# Shaping a minibinder against Mini-ribonuclease 3

## The starting design

The starting design is a 71-residue minibinder with three helices, set against Mini-ribonuclease 3 from Bacillota.

Target sequence: MSGFPPIFGPYGHPEQYPPLALAYLGDAVYELYVREWLLHQGGRRPGALHRAATGYVRAHSQAEALRALLPELTEVEAEVARRGRNAKPRHSVRGADRAEYALATGFEALVGFLYLRGDWQRLQAVLARAVQAAGGEPPAAGPANGEAPMGPSPPDPGAGDP

Starting binder: QSIAYYERELAKIAEKAEEAAKQGNEKAKEFLKYLKKQSGPGYPFDINFSDEELKAFAEEALKRFEEIFGQ

The predicted pose of the binder on its target:
């Protein structure tokens, strides 16, 4: 019952990768999670899927995710996130935008670290919390809230959401 | 103690104060005003703090939290 990722493992010391390399990977991992989560919900055309995914993967949403996660992080997880947050020059970005980009990079570094570490259970918990913090609904543990229809007829309920 | 330790501890006391403030605790509301003033958009700390500034801030914030909620 081993976790499926990482594809090219095992990695003994994933925390030793440069924080921007971890963030580079984490960006892709989180995008994959969000895209699959939105597909799982059903009822969206491809353009609406893209727009919905953007709302969860943008820097603002990732910054909010890291803020929500921070009290729950282990020491190692928090250090990885801190290194990611501090990895870019501070003076190259303005005020509130700088804080968002820094925190978003910290979040992505954390995700990349957990992916390479192969801690699949922890990674899924972190990613589900991130979606929740960005205003989404947590992934359901089976048929969605019990009211979801069975079958292949996904609704199209406001494809113009965000 | 590492800097990440202080950052996590700040996040924990901020979360506890937020919960208490939701329940009407006026001291918790004042403590949150203090944290927000000192932190700016990096709440619960200023992401531009040097390590020394972060440690000093965390020690003061933890002390104030203990004075309000500690026994």
């Amino acid at each position: 019952m081993s976790g499926f990722p990482p594809i090219f493992g095992p990695y003994g010391h994933p925390e030793q990768y440069p924080p921007l390399a971890l963030a580079y990977l984490g960006d892709a991992v989180y995008e994959l999670y969000v895209r699959e989560w939105l597909l799982h919900q059903g009822g969206r055309r491809p353009g609406a899927l893209h727009r919905a995914a953007t709302g969860y993967v943008r820097a603002h949403s990732q910054a909010e995710a890291l803020r929500a996660l921070l009290p729950e992080l282990t020491e190692v997880e928090a250090e990885v996130a801190r290194r990611g947050r501090n990895a870019k020059p501070r003076h190259s970005v303005r005020g509130a935008d700088r804080a968002e980009y820094a925190l978003a990079t910290g979040f992505e570094a954390l995700v990349g670290f957990l992916y390479l570490r192969g801690d699949w259970q922890r990674l899924q918990a972190v990613l589900a919390r991130a979606v929740q913090a960005a205003g989404g609904e947590p992934p359901a543990a089976g048929p969605a809230n019990g009211e979801a229809p069975m079958g292949p007829s996904p609704p199209d309920p406001g494809a113009g959401d965000p | 103690q590492s800097i990440a330790y202080y950052e996590r501890e700040l996040a924990k006391i901020a979360e506890k104060a937020e919960e208490a403030a939701k329940q009407g605790n006026e001291k918790a509301k004042e403590f949150l005003k203090y944290l927000k003033k000192q932190s700016g958009p990096g709440y619960p700390f200023d992401i531009n703090f040097s390590d020394e500034e972060l440690k000093a801030f965390a020690e003061e914030a933890l002390k104030r939290f203990e004075e309000i909620f500690g026994q």

The structures and outcomes here all come from computer prediction, and no binding has been measured.

The binder's first helix lies along the target from Leu70 to Arg85, forming salt bridges with target Glu75 and Arg85. The loop after its second helix reaches target Arg67, Leu70, Arg85, Ala96 and Ala99. Each mutant is compared with the template, the best design up to that point, and every replacement is in the binder.

## The loop at Phe45 and Ile47

Q: Phe45 rests against target Leu70 and Arg85. What does lysine in place of Phe45 do?

A: It is predicted to diminish binding, and the mutant has no reliable placement on the target. Lysine probably covers leucine poorly and brings positive charge near an arginine.

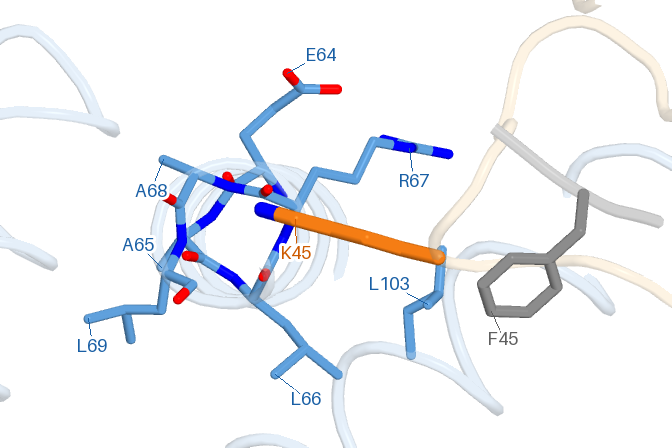
Lysine (orange) in place of Phe45 (gray), laid onto the template's pose, with target residues including Leu66, Arg67 and Leu103 in blue. Here and below, any dashes link polar atoms that lie close in one sampled model; the description keeps to bonds found in a majority of the models.

Q: Ile47 touches target Arg85 and Ala99. How does threonine in place of Ile47 fare?

A: Computed binding is about the same, and the template stays. Threonine keeps Arg85 but loses Ala99, a contact that seems to matter little here.

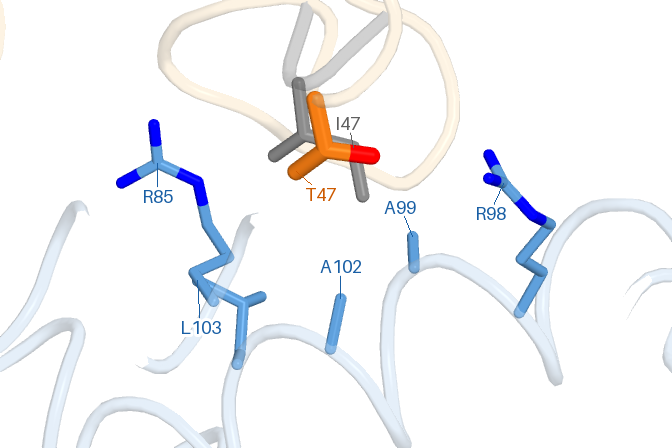
Threonine in place of Ile47, with target Arg85, Arg98 and Ala99.

Q: What about tryptophan in place of Phe45, against target Leu70 and Arg85?

A: Predicted affinity decreases, and the binding position becomes uncertain. Being aromatic is apparently not enough, and the double ring may be too large.

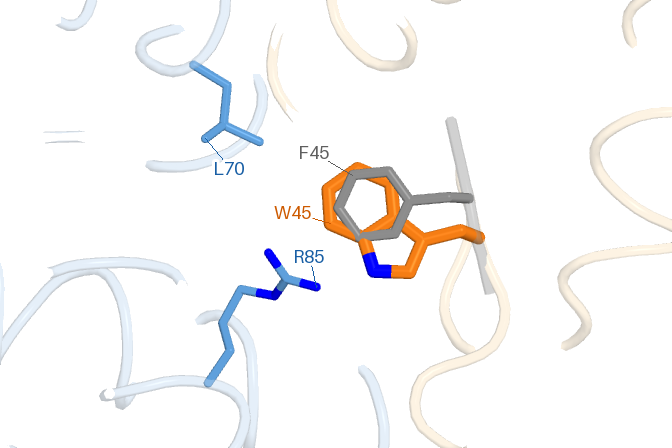
Tryptophan in place of Phe45, with target Leu70 and Arg85.

## The first helix

Q: Lys12 leans on target Pro71. What follows from tyrosine in place of Lys12?

A: Computed binding goes down, with no dependable pose to inspect. A rigid ring may fit beside the proline less easily than lysine's flexible chain.

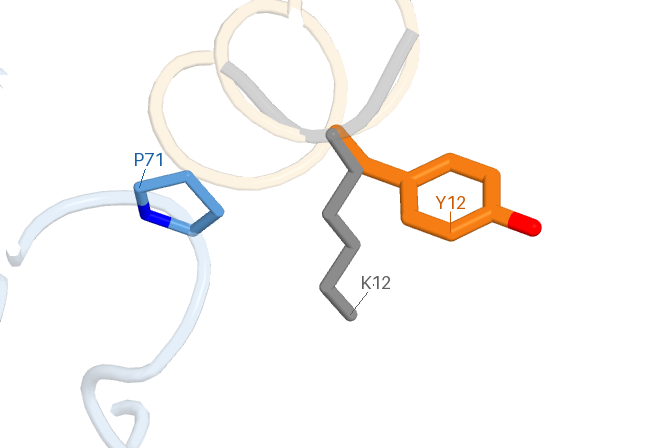
Tyrosine in place of Lys12, laid onto the template's pose, with target Pro71.

Q: Lys12 and Glu15 both touch target Pro71, while Phe45 meets target Leu70 and Arg85. What if we combine aspartate in place of Lys12, arginine in place of Glu15 and methionine in place of Phe45?

A: Together they are predicted to diminish binding. The complex cannot be modelled with confidence, and no single replacement can be blamed.

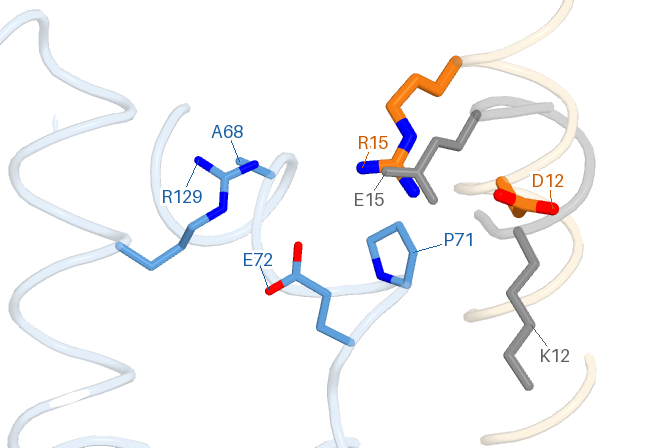
Aspartate in place of Lys12 and arginine in place of Glu15, with target Ala68, Pro71, Glu72 and Arg129.

Q: Besides touching target Pro71, Glu15 lies close to target Glu72. What does alanine in place of Glu15 do?

A: Predicted affinity increases, and this mutant becomes the template. Alanine makes no lasting contact, and binder Arg8 loses some packing against target Glu75. The gain probably comes from removing repulsion between two negative charges.

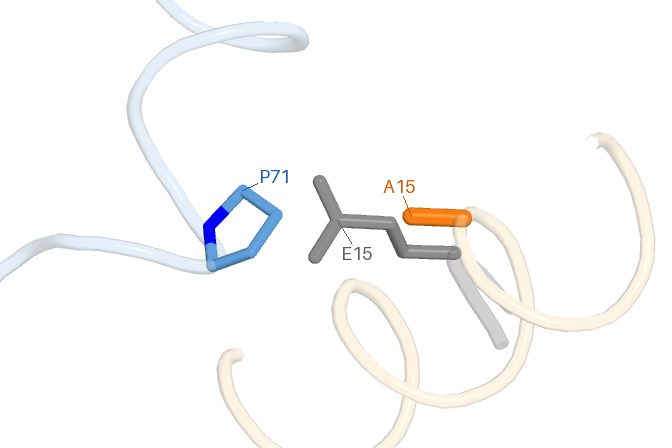
Alanine in place of Glu15, with target Pro71.

Q: Arg8 forms a salt bridge with target Glu75, hydrogen-bonds to the backbone of target Leu73, and touches Thr74 and Ala78. What happens with leucine in place of Arg8?

A: Computed binding goes up, and the replacement is carried forward. Leucine nestles among target Leu70, Leu73, Glu75 and Ala78, while binder Ala15 now reaches Pro71. Covering this largely nonpolar patch seems to be worth more than arginine's polar bonds.

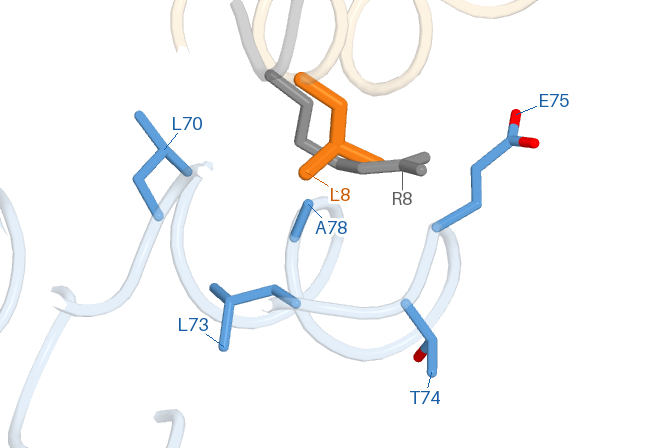
Leucine in place of Arg8, with target Leu70, Leu73, Thr74, Glu75 and Ala78.

Q: With Leu8 touching those four target residues, what does isoleucine in place of Leu8 bring?

A: It is predicted to boost binding, so the template now carries Ile8. Isoleucine touches only target Glu75 and Ala78, and binder Ala15 slips off Pro71. The contacts do not explain the gain.

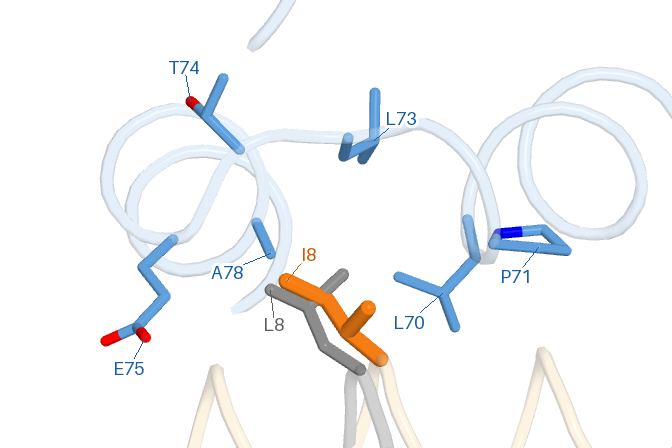
Isoleucine in place of Leu8, with target Leu70, Leu73, Glu75 and Ala78.

Q: Lys12 still lies against target Pro71. How does phenylalanine in place of Lys12 fare?

A: Predicted affinity decreases sharply, and the binder's placement is unreliable. Since tyrosine also lowers computed binding, the trouble may lie in adding a ring or in losing lysine's charge near target Glu72.

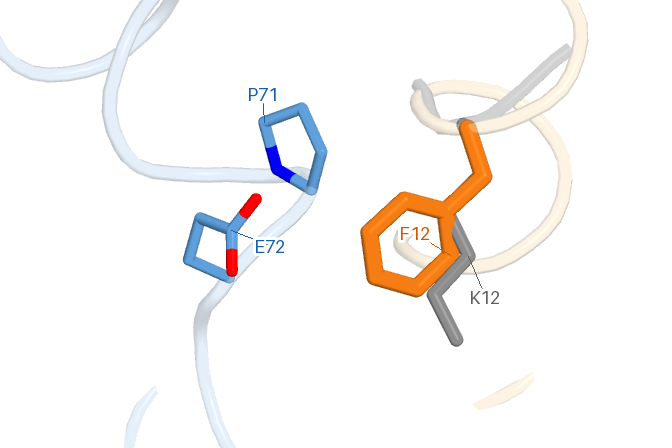
Phenylalanine in place of Lys12, laid onto the template's pose, with target Pro71 and Glu72.

Q: Ala4 sits against target Glu75, Ala78 and Glu79. What is the effect of isoleucine in place of Ala4?

A: Computed binding goes down. Isoleucine adds a contact with target Arg82, but binder Ser2 loses its hydrogen bond to Glu75 and binder Glu7 loses its packing against Arg82. The extra bulk probably nudges the helix out of position.

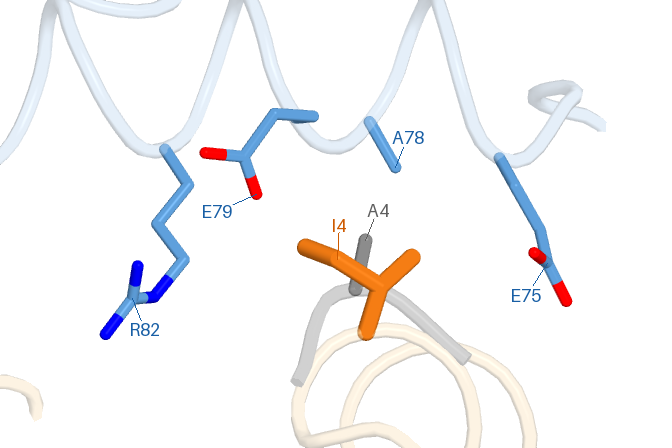
Isoleucine in place of Ala4, with target Glu75, Ala78, Glu79 and Arg82.

## Around the edges of the interface

Q: Lys37, in the second helix, makes no consistent contact with the target. What does glutamate in place of Lys37 do?

A: Predicted affinity is essentially unchanged, and the template keeps lysine. Glutamate finds no partner either, which likely explains why reversing the charge matters so little.

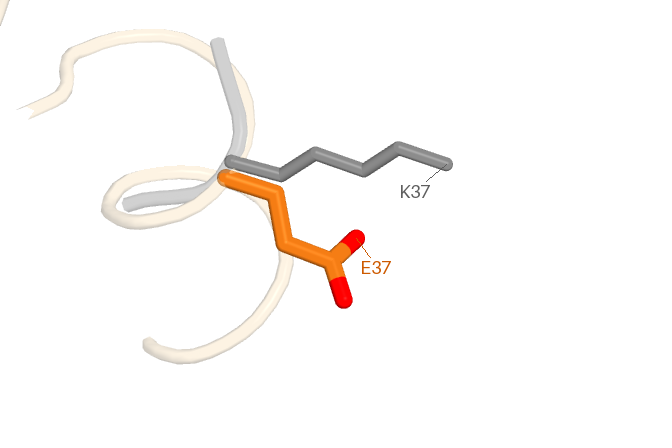
Glutamate in place of Lys37, with no target residue near enough to draw.

Q: Tyr5 touches target Glu75, Ile8 touches target Glu75 and Ala78, and Asp46 has no regular partner. What comes of serine in place of Tyr5, leucine in place of Ile8 and asparagine in place of Asp46?

A: The combination is predicted to boost binding and becomes the template. Ser5 only grazes Glu75, Leu8 adds target Leu73, and Asn46 remains unengaged. Binder Ala15 regains target Pro71, binder Pro44 meets target Leu70, and binder Ile47 shifts from target Arg85 to Arg98.

The binder may be settling differently, but no one replacement can take the credit. On its own, isoleucine gives higher predicted affinity than leucine at position 8 in the earlier template.

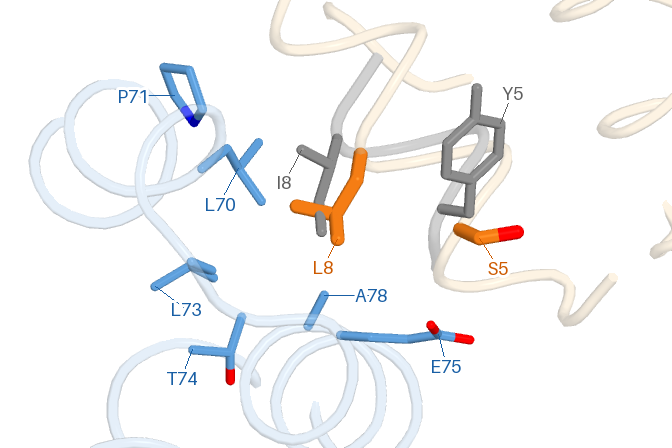
Serine in place of Tyr5 and leucine in place of Ile8, with target Leu70, Leu73, Glu75 and Ala78.

## The loop from Pro41 to Asn48

Q: Gly42 just brushes target Arg67, Ala99 and Leu103. What happens with tyrosine in place of Gly42?

A: Predicted affinity decreases. Tyrosine hydrogen-bonds to target His60 and Glu100 and touches Ala63, Glu64 and Leu103. Binder Leu8, Glu18 and Phe45 gain contacts too.

However, binder Pro41 loses both its backbone hydrogen bond to target Arg67 and its contact with Ala99, and binder Glu7 comes off target Arg82. Making room for the ring seems to cost more than the new contacts return.

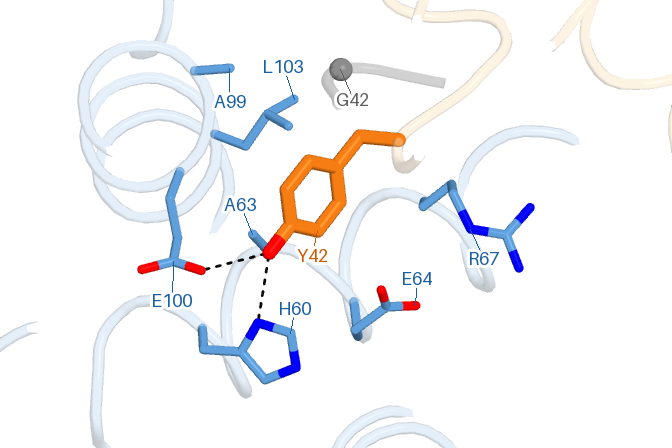
Tyrosine in place of Gly42, with the old binder laid onto the new pose and target His60, Arg67, Glu100 and Leu103.

Q: Ile47 touches target Arg98 and Ala99, Asn48 hydrogen-bonds to target Arg98, and Glu59 has no steady partner. What about proline in place of Ile47, glycine in place of Asn48 and lysine in place of Glu59?

A: Computed binding goes down. Pro47 only skims Ala99, and neither Gly48 nor Lys59 engages the target. Letting go of Arg98 is a plausible cause, though the three effects cannot be separated.

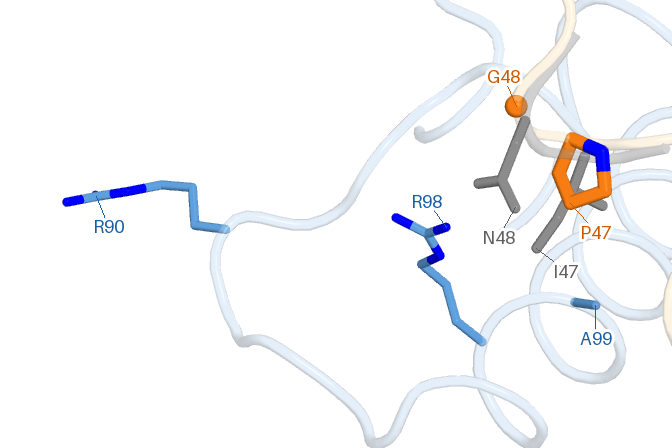
Proline in place of Ile47 and glycine in place of Asn48, with target Arg90, Arg98 and Ala99.

Q: Phe45 still spans target Leu70 and Arg85. What does glutamine in place of Phe45 do?

A: It is predicted to diminish binding greatly. Glutamine hydrogen-bonds to Arg85, which binder Ile47 now touches as well, but it leaves Leu70. Taken with lysine and tryptophan, this suggests a site that needs a nonpolar side chain of about phenylalanine's size.

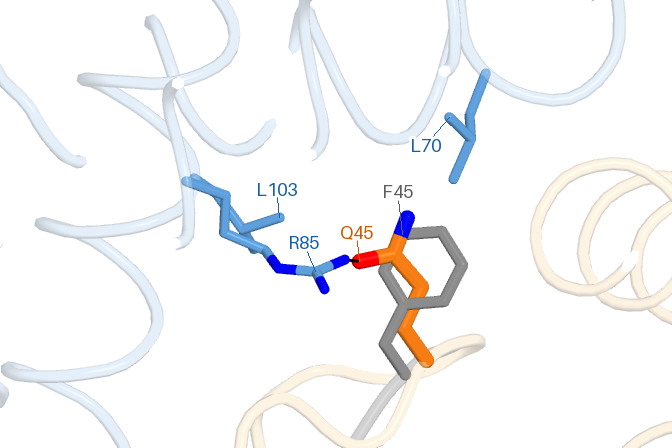
Glutamine in place of Phe45, with target Leu70, Arg85 and Leu103.

Q: Pro41 makes a backbone hydrogen bond with target Arg67 and rests on target Ala96 and Ala99. How does tyrosine in place of Pro41 fare?

A: Predicted affinity decreases. The hydrogen bond and the Ala96 contact survive, but tyrosine trades Ala99 for target Gly95. Proline's compact ring may fit the alanines better while stiffening the loop.

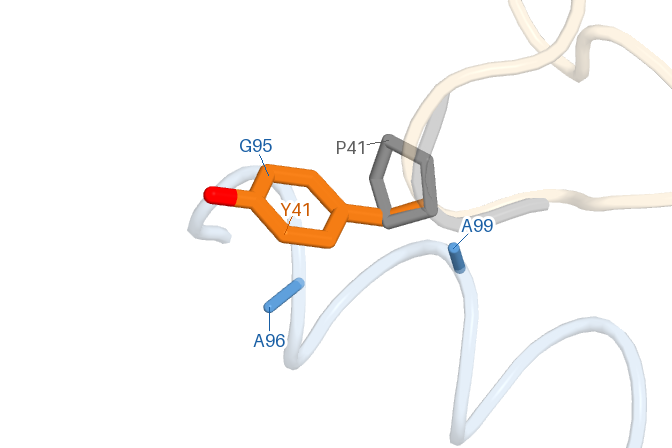
Tyrosine in place of Pro41, with target Gly95, Ala96 and Ala99.

Q: Ile47 lies against target Arg98 and Ala99. What follows from arginine in place of Ile47?

A: Computed binding goes down. Arginine keeps both contacts, adds target Ala102 and hydrogen-bonds to the backbone of target Arg85. Yet binder Asn48 loses its hydrogen bond to Arg98, and binder Asp51 loses its salt bridge with target Arg82. A long, positive side chain probably unsettles this arginine-rich area.

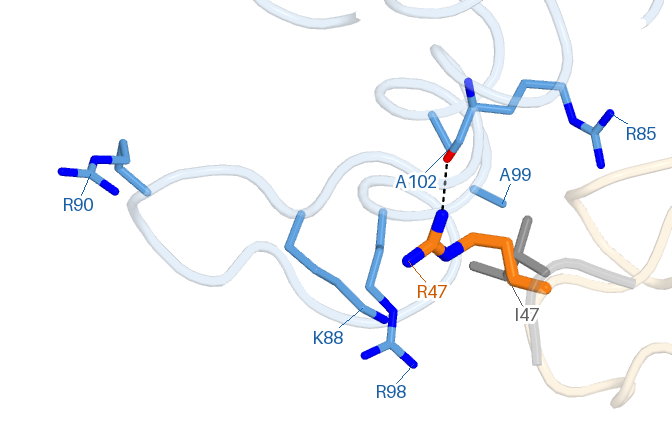
Arginine in place of Ile47, with target Arg85, Lys88, Arg90, Arg98, Ala99 and Ala102.

## What the target wants

The best design carries serine in place of Tyr5, leucine in place of Arg8, alanine in place of Glu15 and asparagine in place of Asp46. Its predicted affinity is far above that of the starting design, and its interface is modelled with confidence.

Final binder: QSIASYELELAKIAAKAEEAAKQGNEKAKEFLKYLKKQSGPGYPFNINFSDEELKAFAEEALKRFEEIFGQ

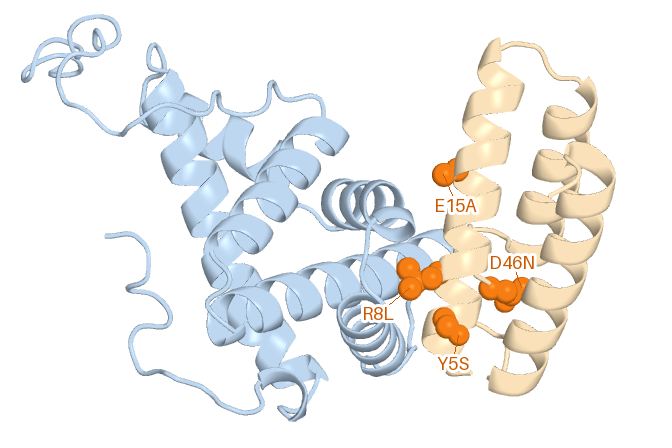
The whole final complex, with the target pale blue, the binder pale orange and side chains that differ from the start as orange spheres.

On the binder's first helix, the predictions favor a small residue at position 4 and leucine or isoleucine at 8, over target Ala78. Beside target Pro71, they favor lysine at 12 and alanine at 15.

In the loop, they favor proline at 41, glycine at 42 and phenylalanine at 45, between target Leu70 and Arg85. Position 47 takes isoleucine, with threonine tolerated in the starting design. Polar links complete the modelled interface: binder Ser2 to target Glu75, Glu7 to Arg85, Asn48 to Arg98, Asp51 to Arg82, and the backbone at 41 and 43 to Arg67.

The predictions argue against aromatic rings at binder positions 12, 41 and 42, bulk at 4, glutamate at 15, arginine at 47, and polar or oversized side chains at 45. They tend to favor keeping the established links over adding contacts that displace them.